Target, acyl-homoserine-lactone synthase from Rhizobiales bacterium UBA3134: MIHVVTKANRAIYQEQMEEQFHIRHDIYVKQRKWMDLDRPDGREIDQFDNDDATYLLMLEDNRVIGGSRFVPTIKPHLMSEVFAFLANVRGVQRGHDIVEWTRIFIVPEKRSVFNLKKMYAGVLEYCLNEGFNTITIVMETWWIPRFLELGWDVIPLGEPMMHDNMEIIAVMVNI

Starting nanobody (VHH), numbered sequentially along the chain: QVQLVESGGGLVQPGRSLRLSCAASGYRFSLYELAWYRQAPGKQRELVASIYSNGGTYYADSVKGRFTISRDNGKNTVYLQMNSLKPEDTAVYYCNVSEGEYWGQGTQVTVSS

This is the structural model for those sequences.
Amino acid sequence: MIHVVTKANRAIYQEQMEEQFHIRHDIYVKQRKWMDLDRPDGREIDQFDNDDATYLLMLEDNRVIGGSRFVPTIKPHLMSEVFAFLANVRGVQRGHDIVEWTRIFIVPEKRSVFNLKKMYAGVLEYCLNEGFNTITIVMETWWIPRFLELGWDVIPLGEPMMHDNMEIIAVMVNI
Amino acid sequence: QVQLVESGGGLVQPGRSLRLSCAASGYRFSLYELAWYRQAPGKQRELVASIYSNGGTYYADSVKGRFTISRDNGKNTVYLQMNSLKPEDTAVYYCNVSEGEYWGQGTQVTVSS
Repeated sequence: MIHVVTKANRAIYQEQMEEQFHIRHDIYVKQRKWMDLDRPDGREIDQFDNDDATYLLMLEDNRVIGGSRFVPTIKPHLMSEVFAFLANVRGVQRGHDIVEWTRIFIVPEKRSVFNLKKMYAGVLEYCLNEGFNTITIVMETWWIPRFLELGWDVIPLGEPMMHDNMEIIAVMVNI
Repeated sequence: QVQLVESGGGLVQPGRSLRLSCAASGYRFSLYELAWYRQAPGKQRELVASIYSNGGTYYADSVKGRFTISRDNGKNTVYLQMNSLKPEDTAVYYCNVSEGEYWGQGTQVTVSS
């Protein structure tokens, strides 16, 4: 089941919030070697893990098996502060109806087509409930066919670039 | 377009080894996360091991320490070295490239006493 975690209810999900920070470290730092994200406490947290962030947590028996982070584009966010150079054709998109999707994960032992589809459905439901018409994403290019298969309207904001031996791109997705 | 061909499966006794290979064709092979999944009869397909474009690896707990994933980008090939095989490793093994969720045809591994 997908749980929406905001500043308002975060205390109820304190254990799951700590769990997702450790899972993010395991996936992005230990497995994927994104060493700029490394921390000595075994948690992956950046400046956008703040009061304005919303988390979608996929829970199984009260344990985190997947997650996503959403941040408002009208405030400083990952694309605007770190990856603005990826939006060199269409610019960083900002709006009250535009949200940035970051930190998409499913724990490796729970990765399946079924759990991916549950995450995508949760993201779509969240956007519809909140009135978001557009999602912006900094992502690896291999995500593009996955979103296209869902029928999502994927629009590049700039050219793909190599970053730490990965090909990354900034996109917007109209819902 | 990515095409995937698995090989190296067979019937082996418990405790023995097999090496699975997956030949991939396609543009930018080195950019992809490559993975081995398996599906036992009546079960869902599960992730066994993956190797990320930067060399980072993941292993399911059930195979950790026994299986090794590797890639040779010069040969467009991903490997799964399977040591100390157990009857519960019996499954069809699938090579996967994360782009578009492409799958091979699979190779049968049967571990039987």

All structures and binding outcomes here were computed, not measured.

## Step 1: S53R

S53, in the binder's CDR2, only grazed target E140, N165 and M166. Replacing it with arginine was predicted to be damaging. The variant could not be placed reliably, perhaps because the site had little room for a long side chain.

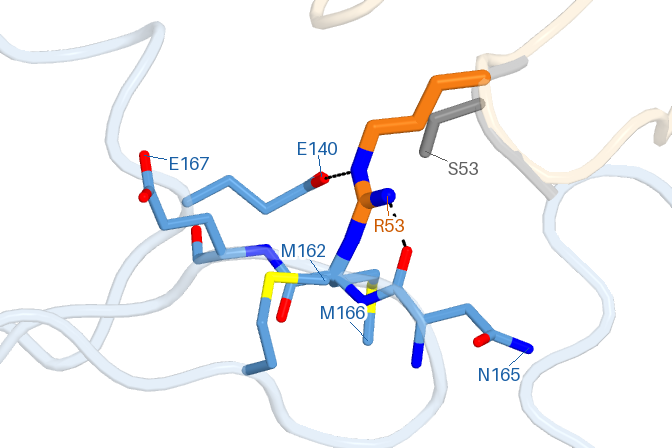
S53R, with the old side chain in gray, the new one in orange, and target E140, M162, N165, M166 and E167 in blue. Each close-up shows one of several predicted models, with close polar atoms joined by dashes; a bond that most other predictions lack is treated as absent in the text.

## Step 2: G100V

Valine replaced G100, a CDR3 residue with no consistent target contact. The substitution was predicted to destabilize the complex. No dependable binding geometry emerged; the loop may need backbone angles that glycine adopts most easily.

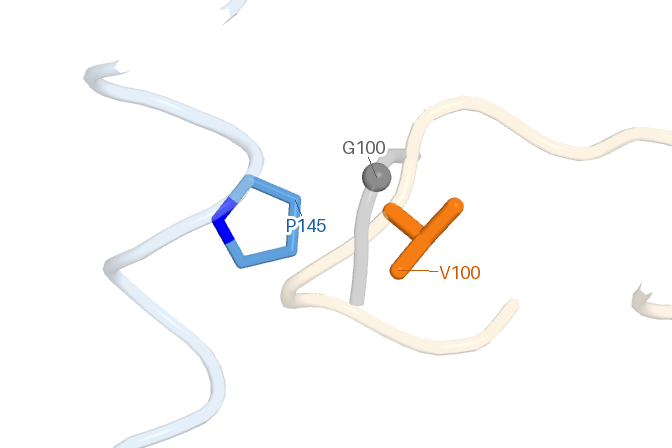
G100V near target P145, with the variant overlaid on the baseline pose.

## Step 3: R28H/E33S

In CDR1, R28 formed a salt bridge with target E167, and E33 formed one with target R111. Replacing both was predicted to be tolerated but brought no gain, so the baseline stood. H28 held no lasting contact and S33 just brushed target W142. The binder shifted: its Y52 left target E140 and M166 for Q31, its Y37 hydrogen-bonded to target R111, and its E99 met target W142. These contacts may have offset the lost salt bridges.

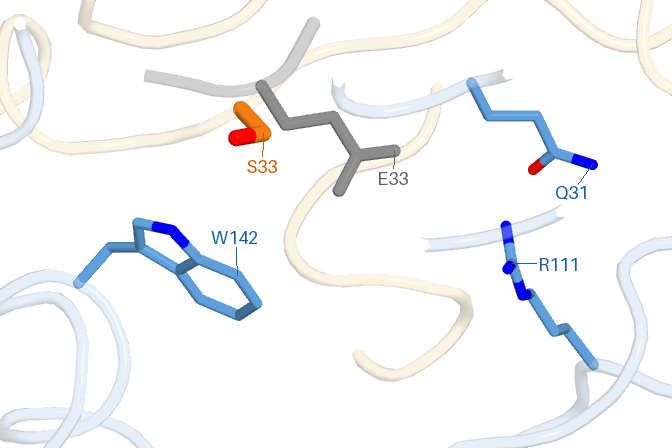
E33S with target Q31, R111 and W142.

## Step 4: T57N

T57 in CDR2 lightly touched target Q31. Asparagine was predicted to be neutral and was not kept. N57 made a backbone-to-backbone hydrogen bond with that glutamine, and binder Y32 reached target W142, while binder Y52 traded target E140 and M166 for Q31. Gains and losses apparently cancelled.

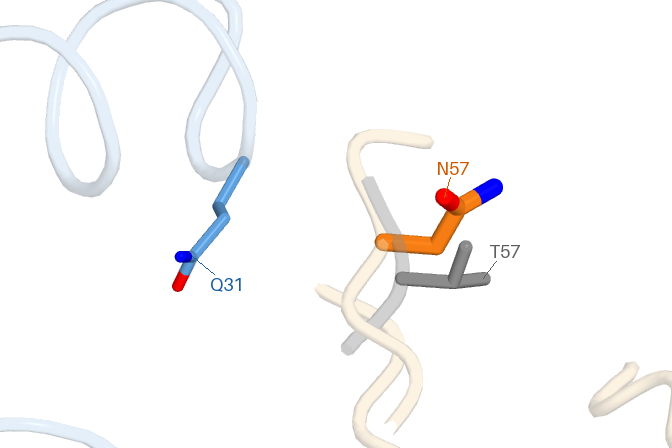
T57N beside target Q31.

## Step 5: Y58L

Y58 in CDR2 rested against target Q31 and P108. Leucine was predicted to be tolerated, leaving the baseline unchanged. L58 covered the same two residues, suggesting that the aromatic ring was dispensable.

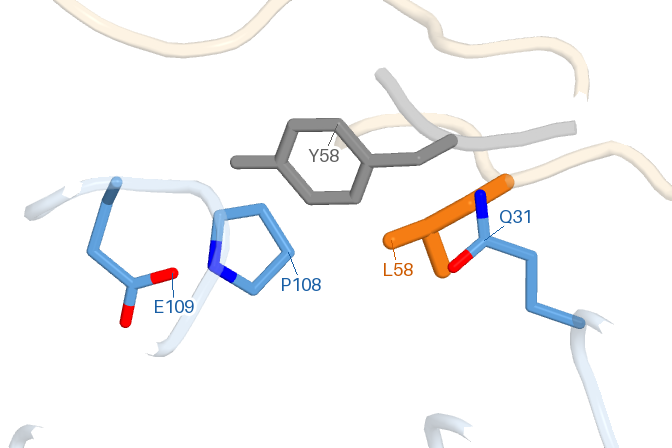
Y58L with target Q31, P108 and E109.

## Step 6: Y32N

The binder's Y32, in CDR1, had no stable partner on the target. Asparagine was predicted to be advantageous, and this variant became the baseline. N32 packed against target W142. Binder Y37 also gained target P108, while in CDR3, G100 made a backbone hydrogen bond with target V113 and E101 reached target L116. A smaller side chain probably let the binder settle closer.

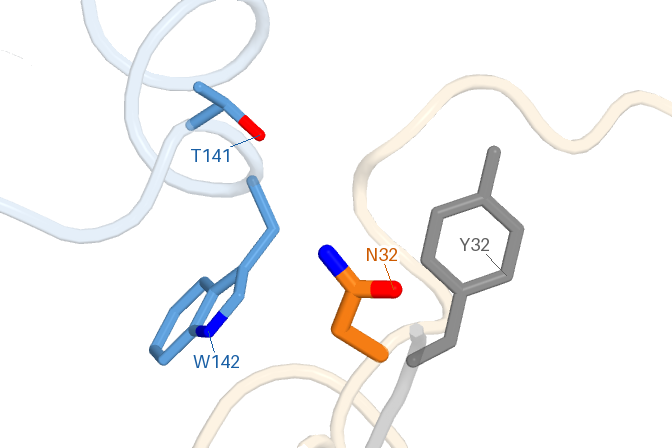
Y32N with target T141 and W142.

## Step 7: S50K/N54L

In CDR2, S50 skimmed target Q31, while N54 hydrogen-bonded to the backbone of target R32 and lay against target N165. Together, the substitutions were predicted to be severely damaging. There was no trustworthy model of the complex. A lost hydrogen bond or a crowded lysine could have been responsible.

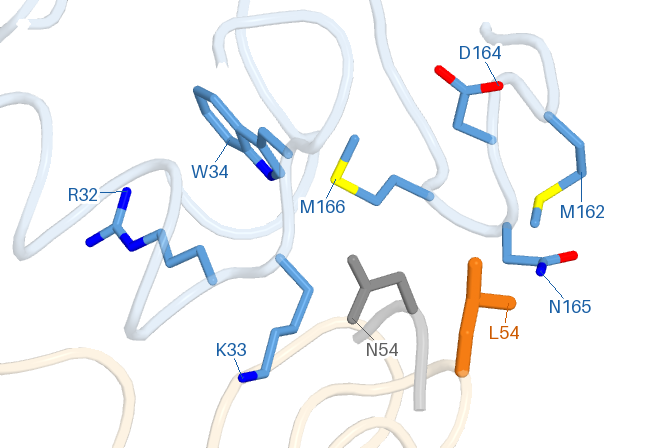
N54L overlaid on the baseline pose, with target residues including R32, K33 and N165.

## Step 8: N54Q/G100Y

This step lengthened binder N54, which touched target R32 and N165, and put a ring on binder G100, whose backbone bonded to target V113. The pair was predicted to destabilize the complex greatly. New contacts could not be assigned with confidence. Losing the glycine may have sufficed, but the glutamine's effect was not separated.

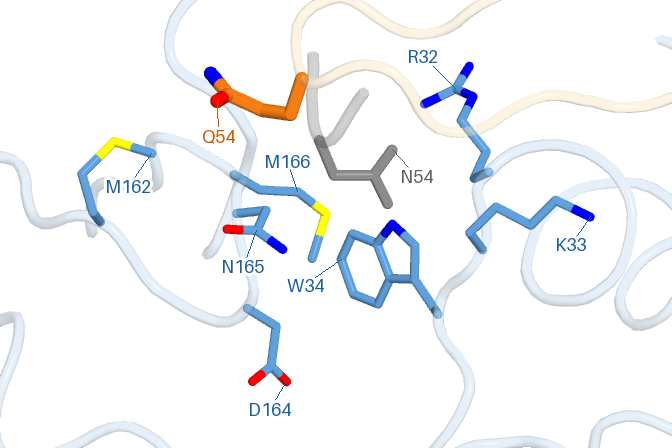
N54Q among target residues including R32, W34, N165 and M166.

## Step 9: L31H/E33D

In the baseline's CDR1, L31 now lacked a steady contact, and E33 formed a salt bridge with target R32. The double substitution was predicted to stabilize the complex and was carried forward. H31 packed against target M162 and E167. D33 kept the salt bridge and added contact with target W142, although it lay near the like-charged target E140. Binder S98 also met that tryptophan, while CDR3 lost its bond to target V113 and its packing against L116. A snugger CDR1 plausibly outweighed these costs, though neither substitution could be credited alone.

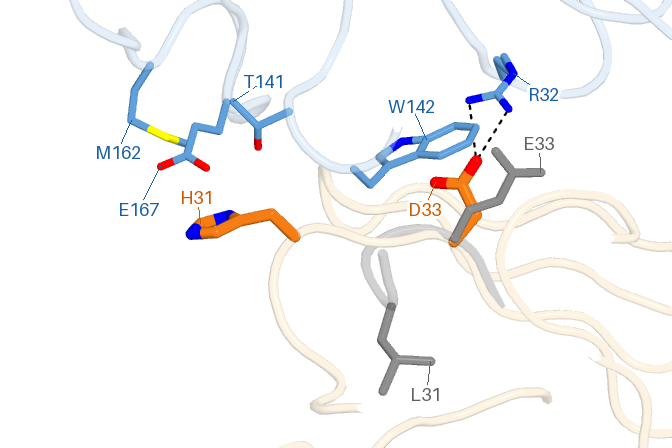
L31H/E33D with target R32, T141, W142, M162 and E167.

## Step 10: S98N

S98 in CDR3 lay against target W142 and hydrogen-bonded through its backbone to target R146. Asparagine was predicted to be highly advantageous and joined the baseline. N98 made the same contacts, and binder Y37 lost a hydrogen bond to the backbone of target P108, so the contacts did not explain the gain. The amide may simply have fitted the tryptophan better.

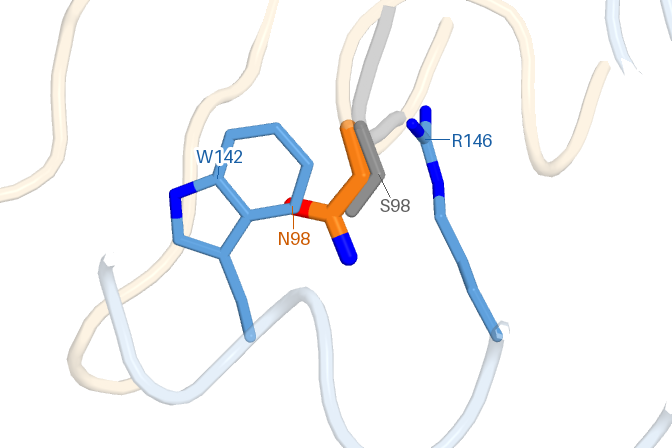
S98N with target W142 and R146.

## Step 11: N32F

Phenylalanine replaced binder N32, which leaned on target W142. A large destabilization was predicted. F32 found no lasting contact, and binder H31 lost target M162. As with the original tyrosine, the ring seemed too bulky to sit well here.

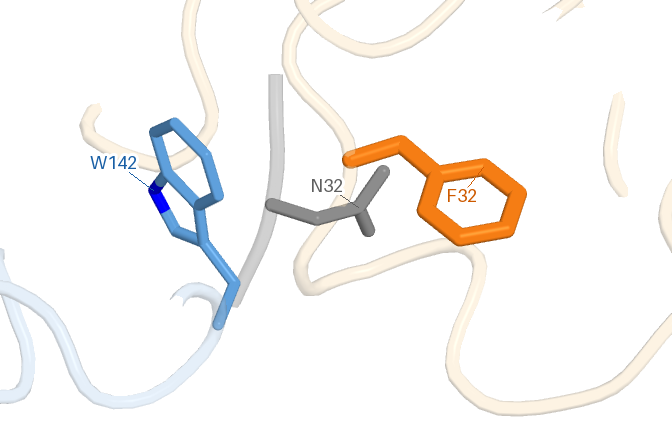
N32F with target W142.

## Step 12: S53I

By now, binder S53 hydrogen-bonded to target E140. Isoleucine was predicted to be very damaging. I53 only grazed target W142, and although binder N54 gained a bond to the backbone of target N165, binder H31 and N32 both lost their packing. A branched, nonpolar side chain cannot replace the hydroxyl, and it probably displaced CDR1 as well.

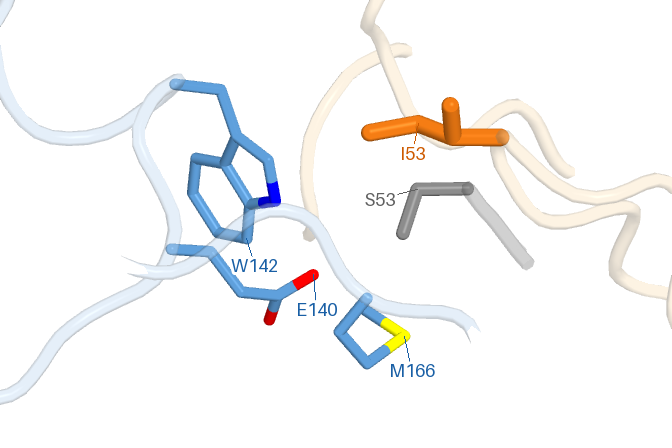
S53I with target E140, W142 and M166.

## Step 13: N98V

Binder N98 contacted target W142 and, through its backbone, target R146. Valine was predicted to destabilize the complex sharply. No reliable pose was found. Unlike serine and asparagine, valine branches next to the backbone, which may have distorted the loop.

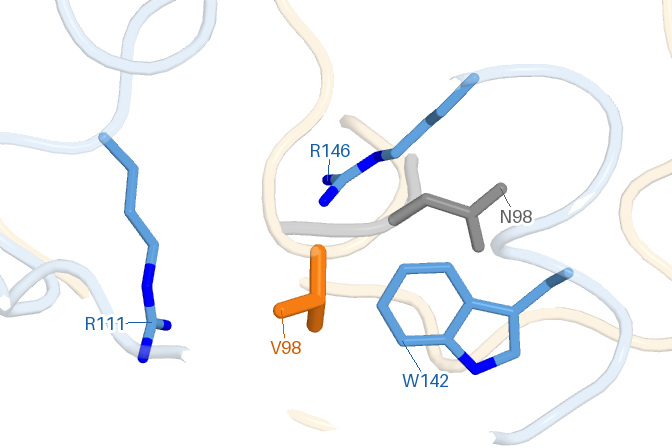
N98V overlaid on the baseline pose, with target R111, W142 and R146.

## Step 14: Y52D/N54Y

Binder Y52 packed against target Q31 and R32 and hydrogen-bonded to the former's backbone, while binder N54 rested on target N165 and M166. Changing both was predicted to be highly damaging. The variant's placement was uncertain. Removing one ring may have left a gap, and adding the other may have caused crowding.

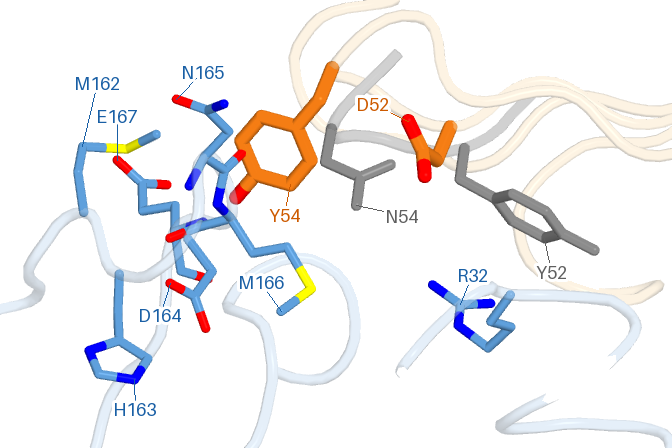
Y52D/N54Y overlaid on the baseline pose, with target residues including R32, N165 and M166.

## Step 15: G100N

Binder G100 made only glancing contact with target R111, S112, V113 and L116. For asparagine, the prediction was a much less stable complex. N100 had no consistent partner. CDR2 gained hydrogen bonds to target Q31 and R32, but binder N32, Y37 and Q44 lost contacts with target W142, R111 and E109, respectively. This again suggested that glycine allowed a loop shape that seated the whole binder.

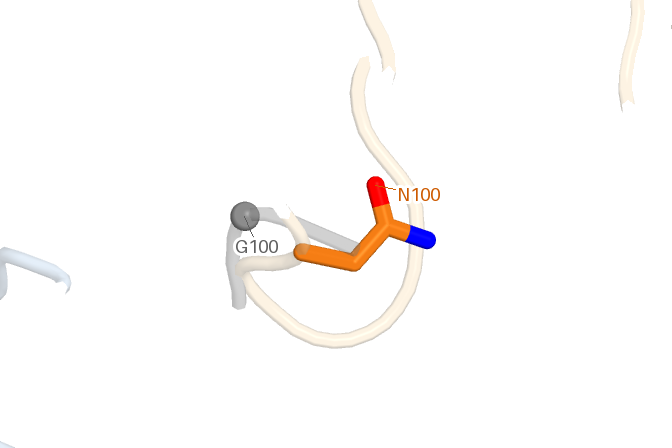
G100N, with the baseline binder overlaid on the new pose and no target residue near enough to draw.

## Step 16: H31N/S53N

Binder H31 lay against target M162 and E167, and binder S53 hydrogen-bonded to target E140. Asparagine at both positions was predicted to be damaging. N31 hydrogen-bonded to target E167 and N53 kept the bond to target E140, but binder N32 left target W142 and binder E99 lost its salt bridge with target R111. The hydrogen bonds apparently could not make up for the lost packing and charge pairing.

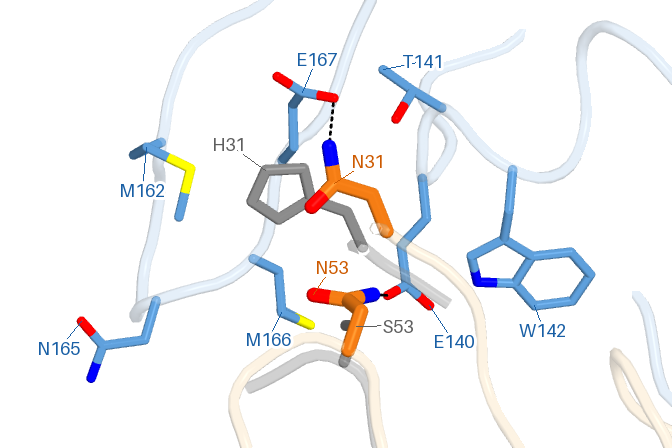
H31N/S53N with target residues including E140, W142, M162 and E167.

## Resulting design

The best design carried L31H/Y32N/E33D/S98N. It was predicted to form a far more stable complex than the starting nanobody, with a confidently modelled interface.

Final sequence: QVQLVESGGGLVQPGRSLRLSCAASGYRFSHNDLAWYRQAPGKQRELVASIYSNGGTYYADSVKGRFTISRDNGKNTVYLQMNSLKPEDTAVYYCNVNEGEYWGQGTQVTVSS

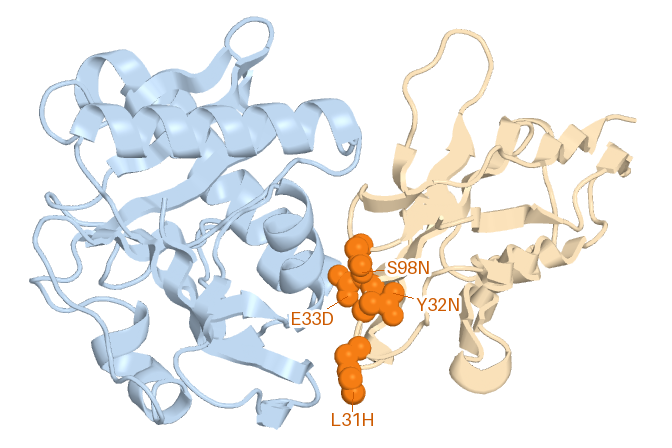
The final complex, with the target in pale blue, the binder in pale orange and the substituted side chains as orange spheres.

## What the target wants

The predictions favored compact polar side chains around target W142, namely binder N32, D33 and N98, with the clearest evidence for the two asparagines. Binder H31, introduced together with D33, covered target M162 and E167. Acidic binder residues paired with the target's arginines: D33 with R32, E99 with R32 and R111, and E101 with R146.

In CDR2, a small hydrogen-bonding serine at 53 suited target E140, Y52 lay over target Q31 and R32, and position 58 accepted tyrosine or leucine. Framework residues Y37, Q44, L47 and W103 met the target loop at P108, E109 and R111, but were never varied.

The predictions disfavored aromatic rings at binder position 32, bulky residues at 53, valine at 98 and every tested replacement of G100. Substitutions at binder S50, Y52 and N54 also fared badly, though each was tried only as part of a pair.